Fitting a minibinder to a DUF3847 protein

The surface we are covering is a largely helical stretch of a DUF3847 domain-containing protein from Waltera intestinalis. It has a positively charged patch at one end, then exposed hydrophobic side chains interspersed with charges. Our binder has 86 residues and three helices.

Here is the target: MGGTQMVENKNLNELRDELEQAKQEKLQAEHQLQRKKNQLSYRESYSRKERSHRLIVCGAIFEKYFPVIKDLSEKELSEALSMVDVARFTKELGVAIDQVRKEVMD

And here is the starting binder: LLLDLDDDDDGDGGRVRIILYFVYLIEMMPAYFYIYNVLANGGDLSEEEIEAILEAAEEQAAEDVKNIMEDYSAEEILAIIDKVEQ

Structure prediction before any mutation:
Amino acid sequence: MGGTQMVENKNLNELRDELEQAKQEKLQAEHQLQRKKNQLSYRESYSRKERSHRLIVCGAIFEKYFPVIKDLSEKELSEALSMVDVARFTKELGVAIDQVRKEVMD
Amino acid sequence: LLLDLDDDDDGDGGRVRIILYFVYLIEMMPAYFYIYNVLANGGDLSEEEIEAILEAAEEQAAEDVKNIMEDYSAEEILAIIDKVEQ
């Protein structure tokens, strides 16, 4: 080692300290990641129940406006729904939604 | 259709089941909106891509219906329905 080189002066203790610091930073990051995963799991559970409630409300609104369905058996409803052109129905609803939004903005 | 009638009561149980069929129909709409908007804007979707989108939507709808039945009792669902329809 006559001449000094770019990496020569980091002694073994400095490299060990750098390695330990990196290990500690990795461990801290892993712990924070696990805490975030736990927080997300809790929020997803609460959000799921809130979503379920919203879906029940939406279904009840549809039943309110299509009351003929209340008279159908499950078998009749299943067969009728299999025949509905959902894409066409969805397009017609989209037009109505656009109309409602224009009236609210006005 | 996806939901099986294995339940006892045809009165209030039937009404809950009908609401869940409406939930299923509502959940399929976003997939049809997406497909329609892509095609209307000059985009292209293969038959395989369309089928995959609809299949994923159906799986999500079935999961949401299952979650509703796990998260709420039939009595709670009926109470929500009655409040909306008043």

Every structure and outcome you will see is computed by prediction, and none is measured. Substitutions are always in the binder, and the residues they touch belong to the target.

We begin with histidine in place of Leu25, which grazes target Val86, and phenylalanine in place of Met29, which rests on target Phe89. Predicted interaction is essentially unaffected, so neither stays. The histidine meets target Leu81 and the phenylalanine adds Leu93, but contacts lost by the binder's Ile19 and Phe22 may offset this.

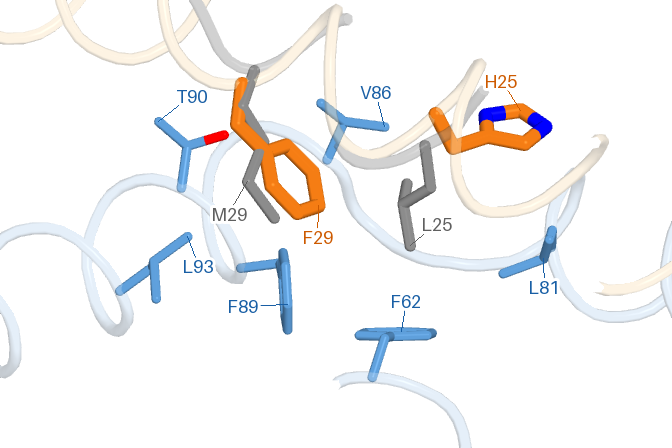
Phenylalanine for Met29 and histidine for Leu25 near target Leu81, Phe89 and Leu93, with old side chains gray, new ones orange and target residues blue. The close-ups each come from a single predicted structure, whose polar contacts are dashed; the text goes by what most predictions agree on, which may be fewer bonds.

Round two puts phenylalanine in place of Leu3, which brushes target Glu74, and glutamine in place of Asn67, which hydrogen-bonds to target Arg48. The pair is predicted to underperform the starting design. The variant has no reliable placement, so we cannot tell which substitution matters.

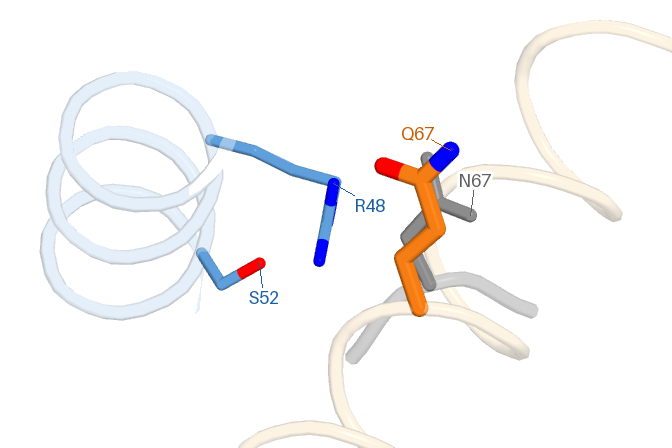
Glutamine for Asn67 beside target Arg48 and Ser52.

Next comes glutamate in place of Asp71, which salt-bridges target Arg48 and hydrogen-bonds to Ser52, with leucine in place of Ile80, which lies against target His53 and Ile56. Predicted binding comes out weaker. The pose is uncertain, but these conservative changes may disturb sites where length and branching matter.

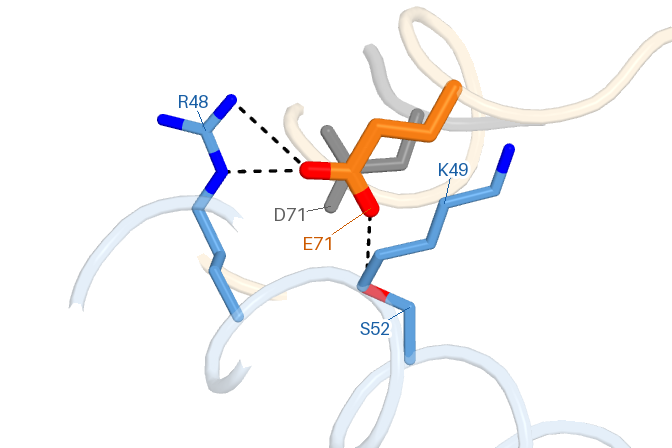
Glutamate for Asp71 among target Arg48, Lys49 and Ser52.

Round four tries threonine in place of Arg17, leucine in place of Ile19, glutamine in place of Met29 and leucine in place of Val84. The originals touch, respectively, target Glu74; Gly59, Ala60 and Glu63; Phe89; and Val57, Ala60 and Ile61. The prediction disfavors this set. No dependable pose emerges, though losing the salt bridge to Glu74 could contribute.

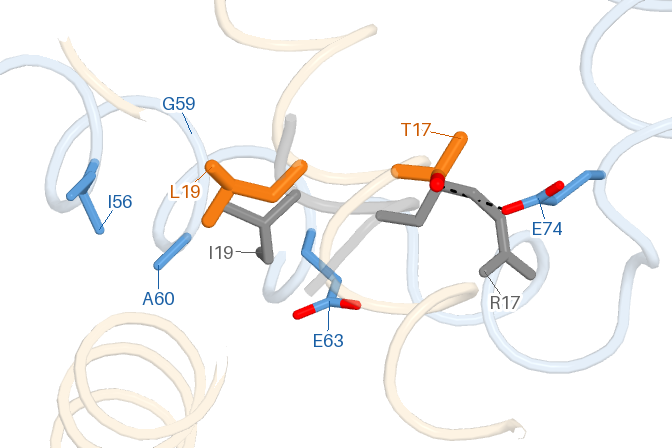
Leucine for Ile19 and threonine for Arg17 near target Gly59, Ala60, Glu63 and Glu74.

Now take isoleucine in place of Leu5, phenylalanine in place of Tyr32, aspartate in place of Phe33 and isoleucine in place of Asn67. Leu5 skims target Glu74, while the others contact Val86, Thr90 and Arg48 in turn. This set is expected to underperform the starting design. Its placement is unclear, but an isoleucine side chain cannot hydrogen-bond to Arg48.

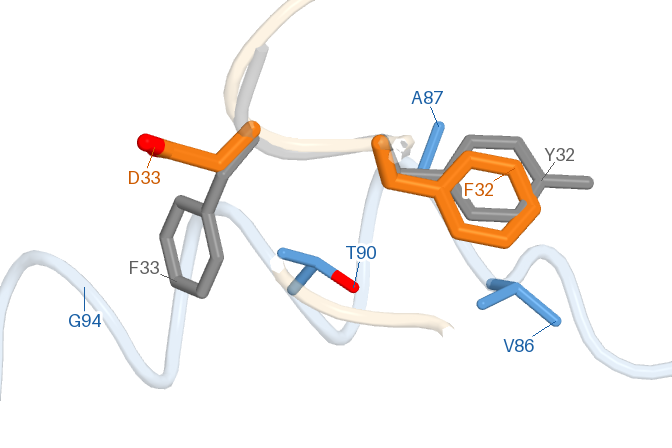
Phenylalanine for Tyr32 and aspartate for Phe33, laid onto the earlier pose near target Val86 and Thr90.

Round six brings histidine in place of Ile19, glutamine in place of Tyr21, isoleucine in place of Phe33 and glutamine in place of Glu85. Ile19 covers target Gly59, Ala60 and Glu63; Tyr21 meets Glu74, Leu77 and Leu81; Phe33 touches Thr90; and Glu85 pairs with Lys70 but sits near the like-charged Glu63. Computed binding comes out stronger, and all four enter the best design so far.

His19 hydrogen-bonds to the backbone of target Ile56, and Gln85 to Glu63 and the backbone of Ala60, while Gln21 and Ile33 barely reach the target. New hydrogen bonds and relief of repulsion plausibly outweigh the lost contacts, though no substitution is isolated.

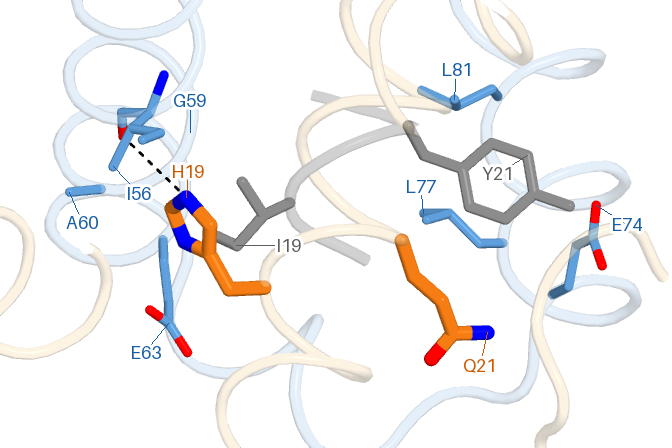
Histidine for Ile19 and glutamine for Tyr21 near target Ile56, Ala60, Glu74 and Leu77.

Then we try methionine in place of Asp64, glutamine in place of Ile77, phenylalanine in place of Ile80 and serine in place of Ile81. The aspartate salt-bridges target Arg51, and the isoleucines cover target His53, Ile56 and Ala60. Predicted interaction is strongly disfavored. No pose is trustworthy, but removing a charge pair while reshaping a hydrophobic face probably costs too much.

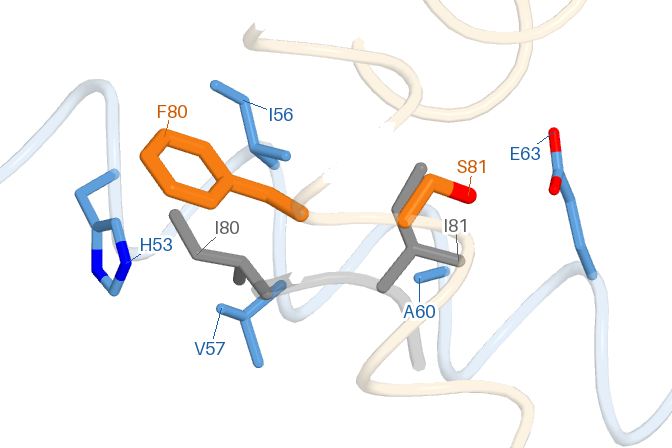
Phenylalanine for Ile80 and serine for Ile81 near target His53, Ile56 and Ala60.

Round eight puts glutamine in place of Asn67, which leans on target Arg48, and lysine in place of Gln85, which bonds to target Ala60 and Glu63. The pair is predicted to underperform the best design so far. Its position is unresolved, though lysine might be repelled by target Lys64 and Lys70.

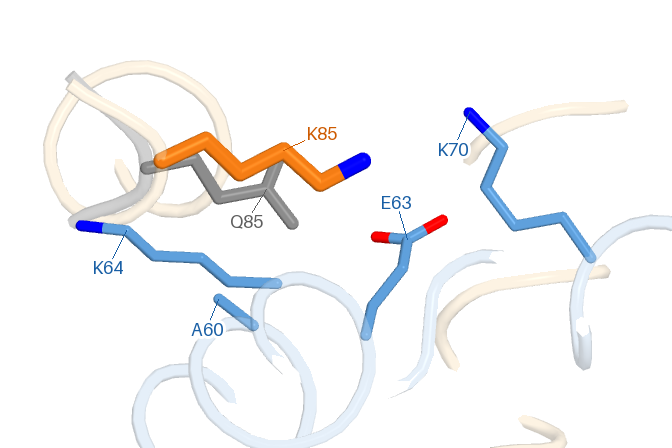
Lysine for Gln85, laid onto the earlier pose near target Glu63, Lys64 and Lys70.

Consider glutamate in place of Leu25, which now contacts target Phe62, Leu77 and Leu81, and isoleucine in place of Glu27, which salt-bridges target Arg51 and touches Leu55. Modelled binding comes out about equal, and neither is kept. The glutamate only grazes Leu81, and the isoleucine retains just Leu55. The contacts do not explain why these losses cost so little.

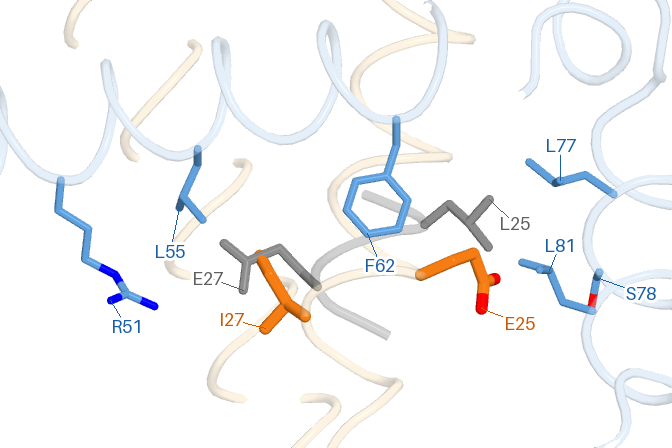
Glutamate for Leu25 and isoleucine for Glu27 near target Arg51, Leu55 and Leu81.

Round ten has phenylalanine in place of Leu5, barely at target Glu74, and methionine in place of Phe22, against target Phe62, Glu63, Ile69 and Lys70. Predicted interaction is about unchanged, so we move on without them. The phenylalanine finds no lasting partner, while methionine keeps Glu63 and Ile69, suggesting that position 22 needs no ring.

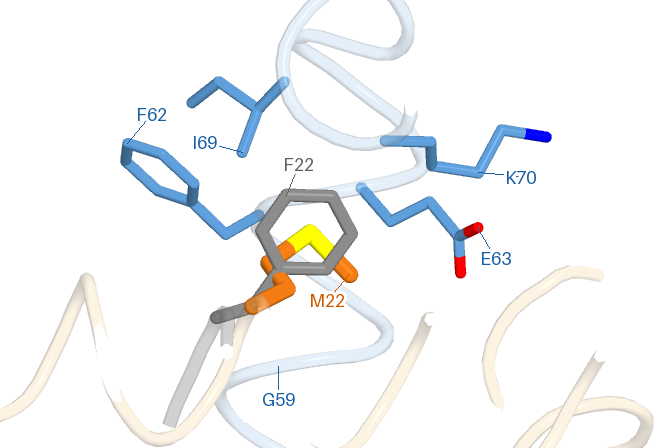
Methionine for Phe22 near target Phe62, Glu63 and Ile69.

Next are threonine in place of Leu25, on target Phe62, Leu77 and Leu81, and histidine in place of Tyr36, on target Val86. The prediction roughly matches the best design so far, which stands. Threonine holds Leu77, and histidine touches Val86 and Ala87. Both positions seem tolerant.

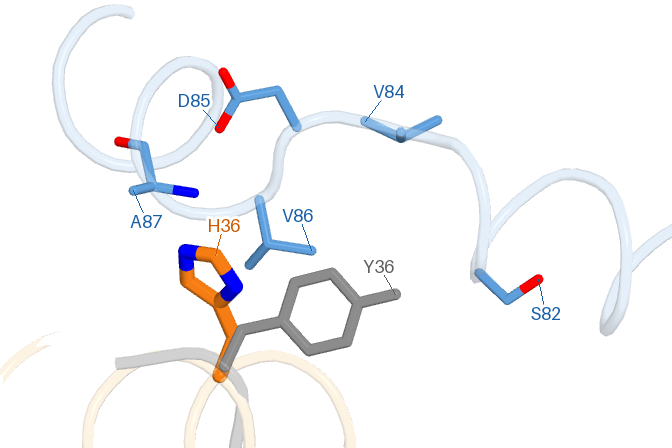
Histidine for Tyr36 beside target Val86 and Ala87.

Round twelve uses leucine in place of Phe22, still against target Phe62, Glu63, Ile69 and Lys70, and arginine in place of Tyr32, which by now has no persistent contact. Predicted binding comes out stronger, and both are carried forward. Leucine gives up Lys70 but adds target Gly59 and Leu77, and arginine reaches target Ser82. A snugger hydrophobic fit, the longer reach, or both may be responsible.

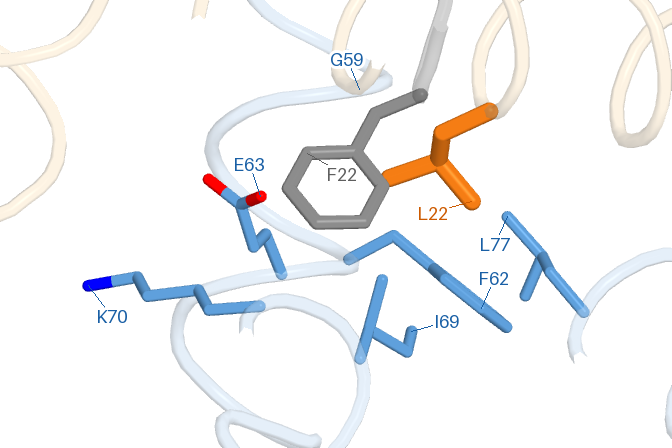
Leucine for Phe22 among target Gly59, Phe62, Ile69 and Leu77.

Now comes proline in place of Asp6, a loop residue without a steady partner, and phenylalanine in place of Met29, which only brushes target Leu81 and Phe89. Predicted interaction is strongly favored, and we keep both. Phe29 settles against target Leu81, Val84 and Phe89. Proline makes no stable contact, but the binder's Leu1 now hydrogen-bonds through its backbone to target Ser78, and its Leu2 meets Glu74 and Lys75.

The ring may fill a hydrophobic patch while proline stiffens the loop. Remember that the same phenylalanine brought no gain in round one, so its partner substitution or the surrounding sequence probably matters.

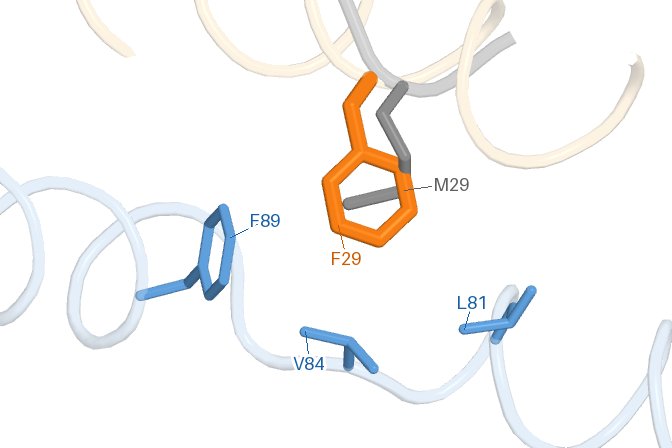
Phenylalanine for Met29 beside target Leu81, Val84 and Phe89.

Round fourteen puts methionine in place of Arg32, which now hydrogen-bonds to the backbone of target Leu81, Ser82 and Val84, and asparagine in place of Asp64, the partner of target Arg51. The pair is predicted to fall far below the best design so far. Methionine retains only target Val86 and asparagine only Leu55, while the binder's Phe29 loses some packing. The missing hydrogen bonds and salt bridge are likely causes, though we cannot separate them.

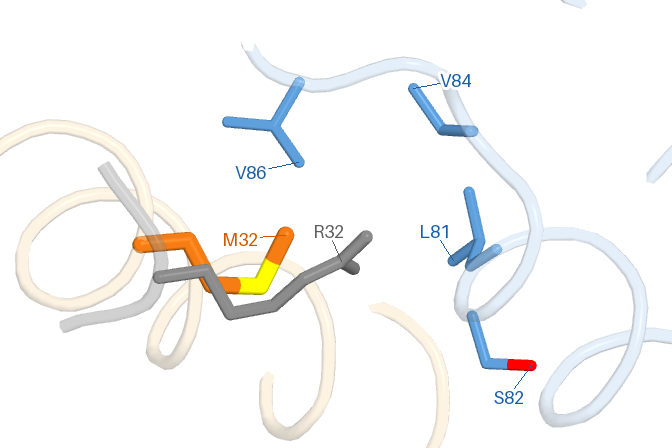
Methionine for Arg32 near target Leu81, Ser82, Val84 and Val86.

We turn to glycine in place of Asp10 and leucine in place of Tyr34, neither of which steadily touches the target. Computed binding comes out about equal, and neither is adopted. The replacements also stay off the interface, which probably explains it.

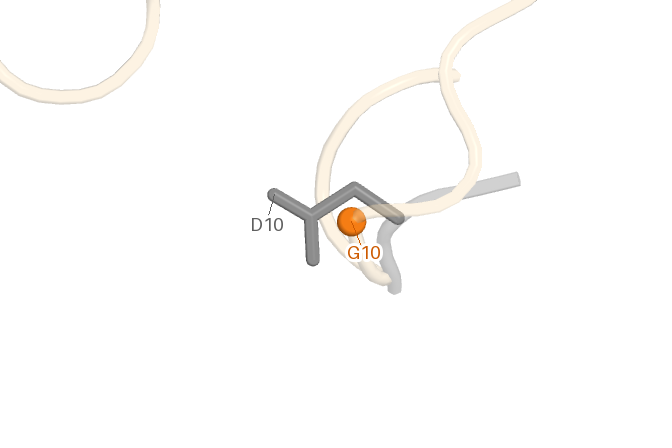
Glycine for Asp10, with no target residue close enough to draw.

Round sixteen tries glutamine in place of Ile18, on target Glu74 and Leu77, and histidine in place of Leu25, on target Leu77, Ser78 and Leu81. The prediction disfavors them. Glutamine hydrogen-bonds to the backbone of target Ile69, Lys70 and Leu72, and histidine keeps Ser78 and Leu81. But both leave Leu77, and the binder's Leu1 and Leu2 lose contacts, which the new bonds apparently cannot repay.

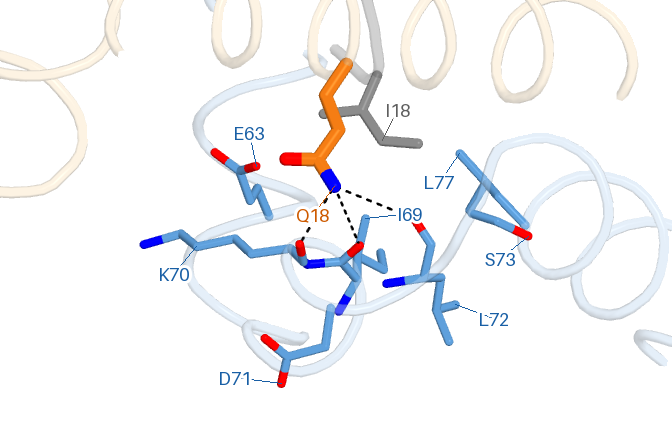
Glutamine for Ile18 near target Ile69, Lys70, Leu72 and Leu77.

Then we have leucine in place of Tyr34 and glutamate in place of Gly42, both without lasting target contacts. The variant is expected to match the best design so far, which stays. Neither newcomer engages the target, so presumably little changes.

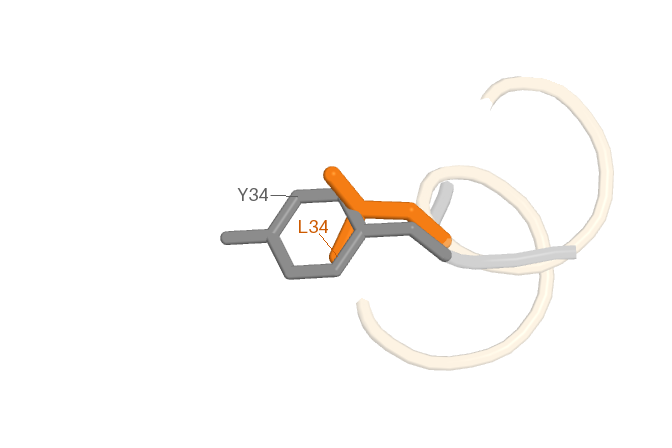
Leucine for Tyr34, with no target residue within drawing range.

Round eighteen pairs glutamine in place of Ile18, on target Glu74 and Leu77, with asparagine in place of Glu27, on target Arg51 and Leu55. Predicted binding comes out weaker. Glutamine trades its packing for a bond to the backbone of target Ile69, and asparagine barely reaches its partners. Since Glu27 was replaceable earlier, suspicion falls on the recurring glutamine, although it is never tested alone.

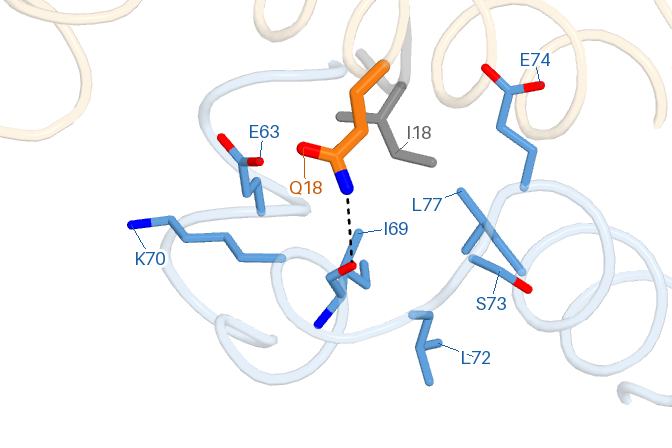
Glutamine for Ile18 near target Ile69, Glu74 and Leu77.

Round nineteen sets methionine in place of both His19 and Arg32, asparagine in place of Ile77 and isoleucine in place of Val84. His19 bonds to the target backbone at Ile56 and Ala60, and Arg32 at Leu81, Ser82 and Val84. The binder's Ile77 covers target Ile56, and its Val84 covers Val57, Ala60 and Ile61. Predicted interaction is strongly disfavored. The new isoleucine preserves its contacts, but asparagine only skims Ile56, and neither methionine makes those backbone bonds, a plausible source of the drop.

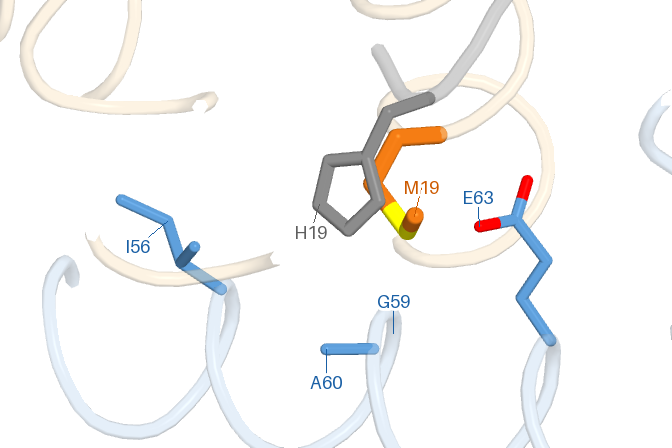
Methionine for His19 near target Ile56, Gly59, Ala60 and Glu63.

The overall best is therefore the design from round thirteen, predicted to bind far better than the start and with a confidently modelled interface. It carries Pro6, His19, Gln21, Leu22, Phe29, Arg32, Ile33 and Gln85.

Here is its sequence: LLLDLPDDDDGDGGRVRIHLQLVYLIEMFPARIYIYNVLANGGDLSEEEIEAILEAAEEQAAEDVKNIMEDYSAEEILAIIDKVQQ

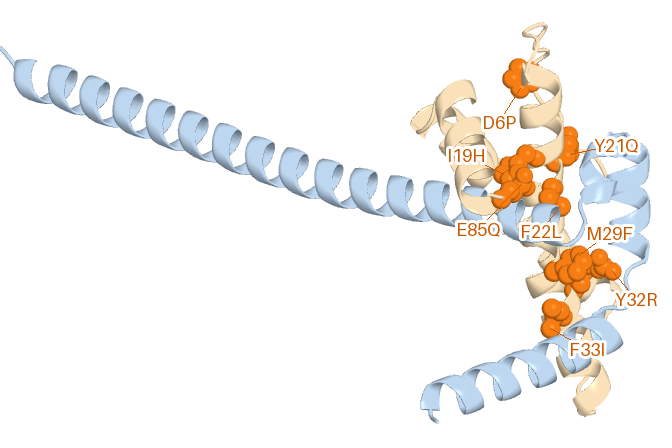
The whole final complex, with the target pale blue, the binder pale orange and side chains that differ from the start as orange spheres.

So what does this target want, remembering that our substitutions always come in groups? The predictions favor hydrophobic cover: the binder's Ile18 and Leu22 on target Leu77, its Phe29 on target Leu81, Val84 and Phe89, and its Ile68, Tyr72, Ile77 and Ile80 around target Ile56. They favor side chains that hydrogen-bond to the target backbone, namely His19, Arg32 and a neutral Gln85. At the positive patch, they favor short polar or acidic residues, with the binder's Asp64 facing target Arg51 and its Asn67 and Asp71 facing Arg48. Proline at binder position 6 may help seat the loop, while positions 10, 25, 34, 36 and 42 appear forgiving.

The predictions argue against polar replacements at binder positions 18 and 77, against neutralizing Asp64, against lengthening Asn67 or Asp71, and against giving up the backbone bonds of Arg32.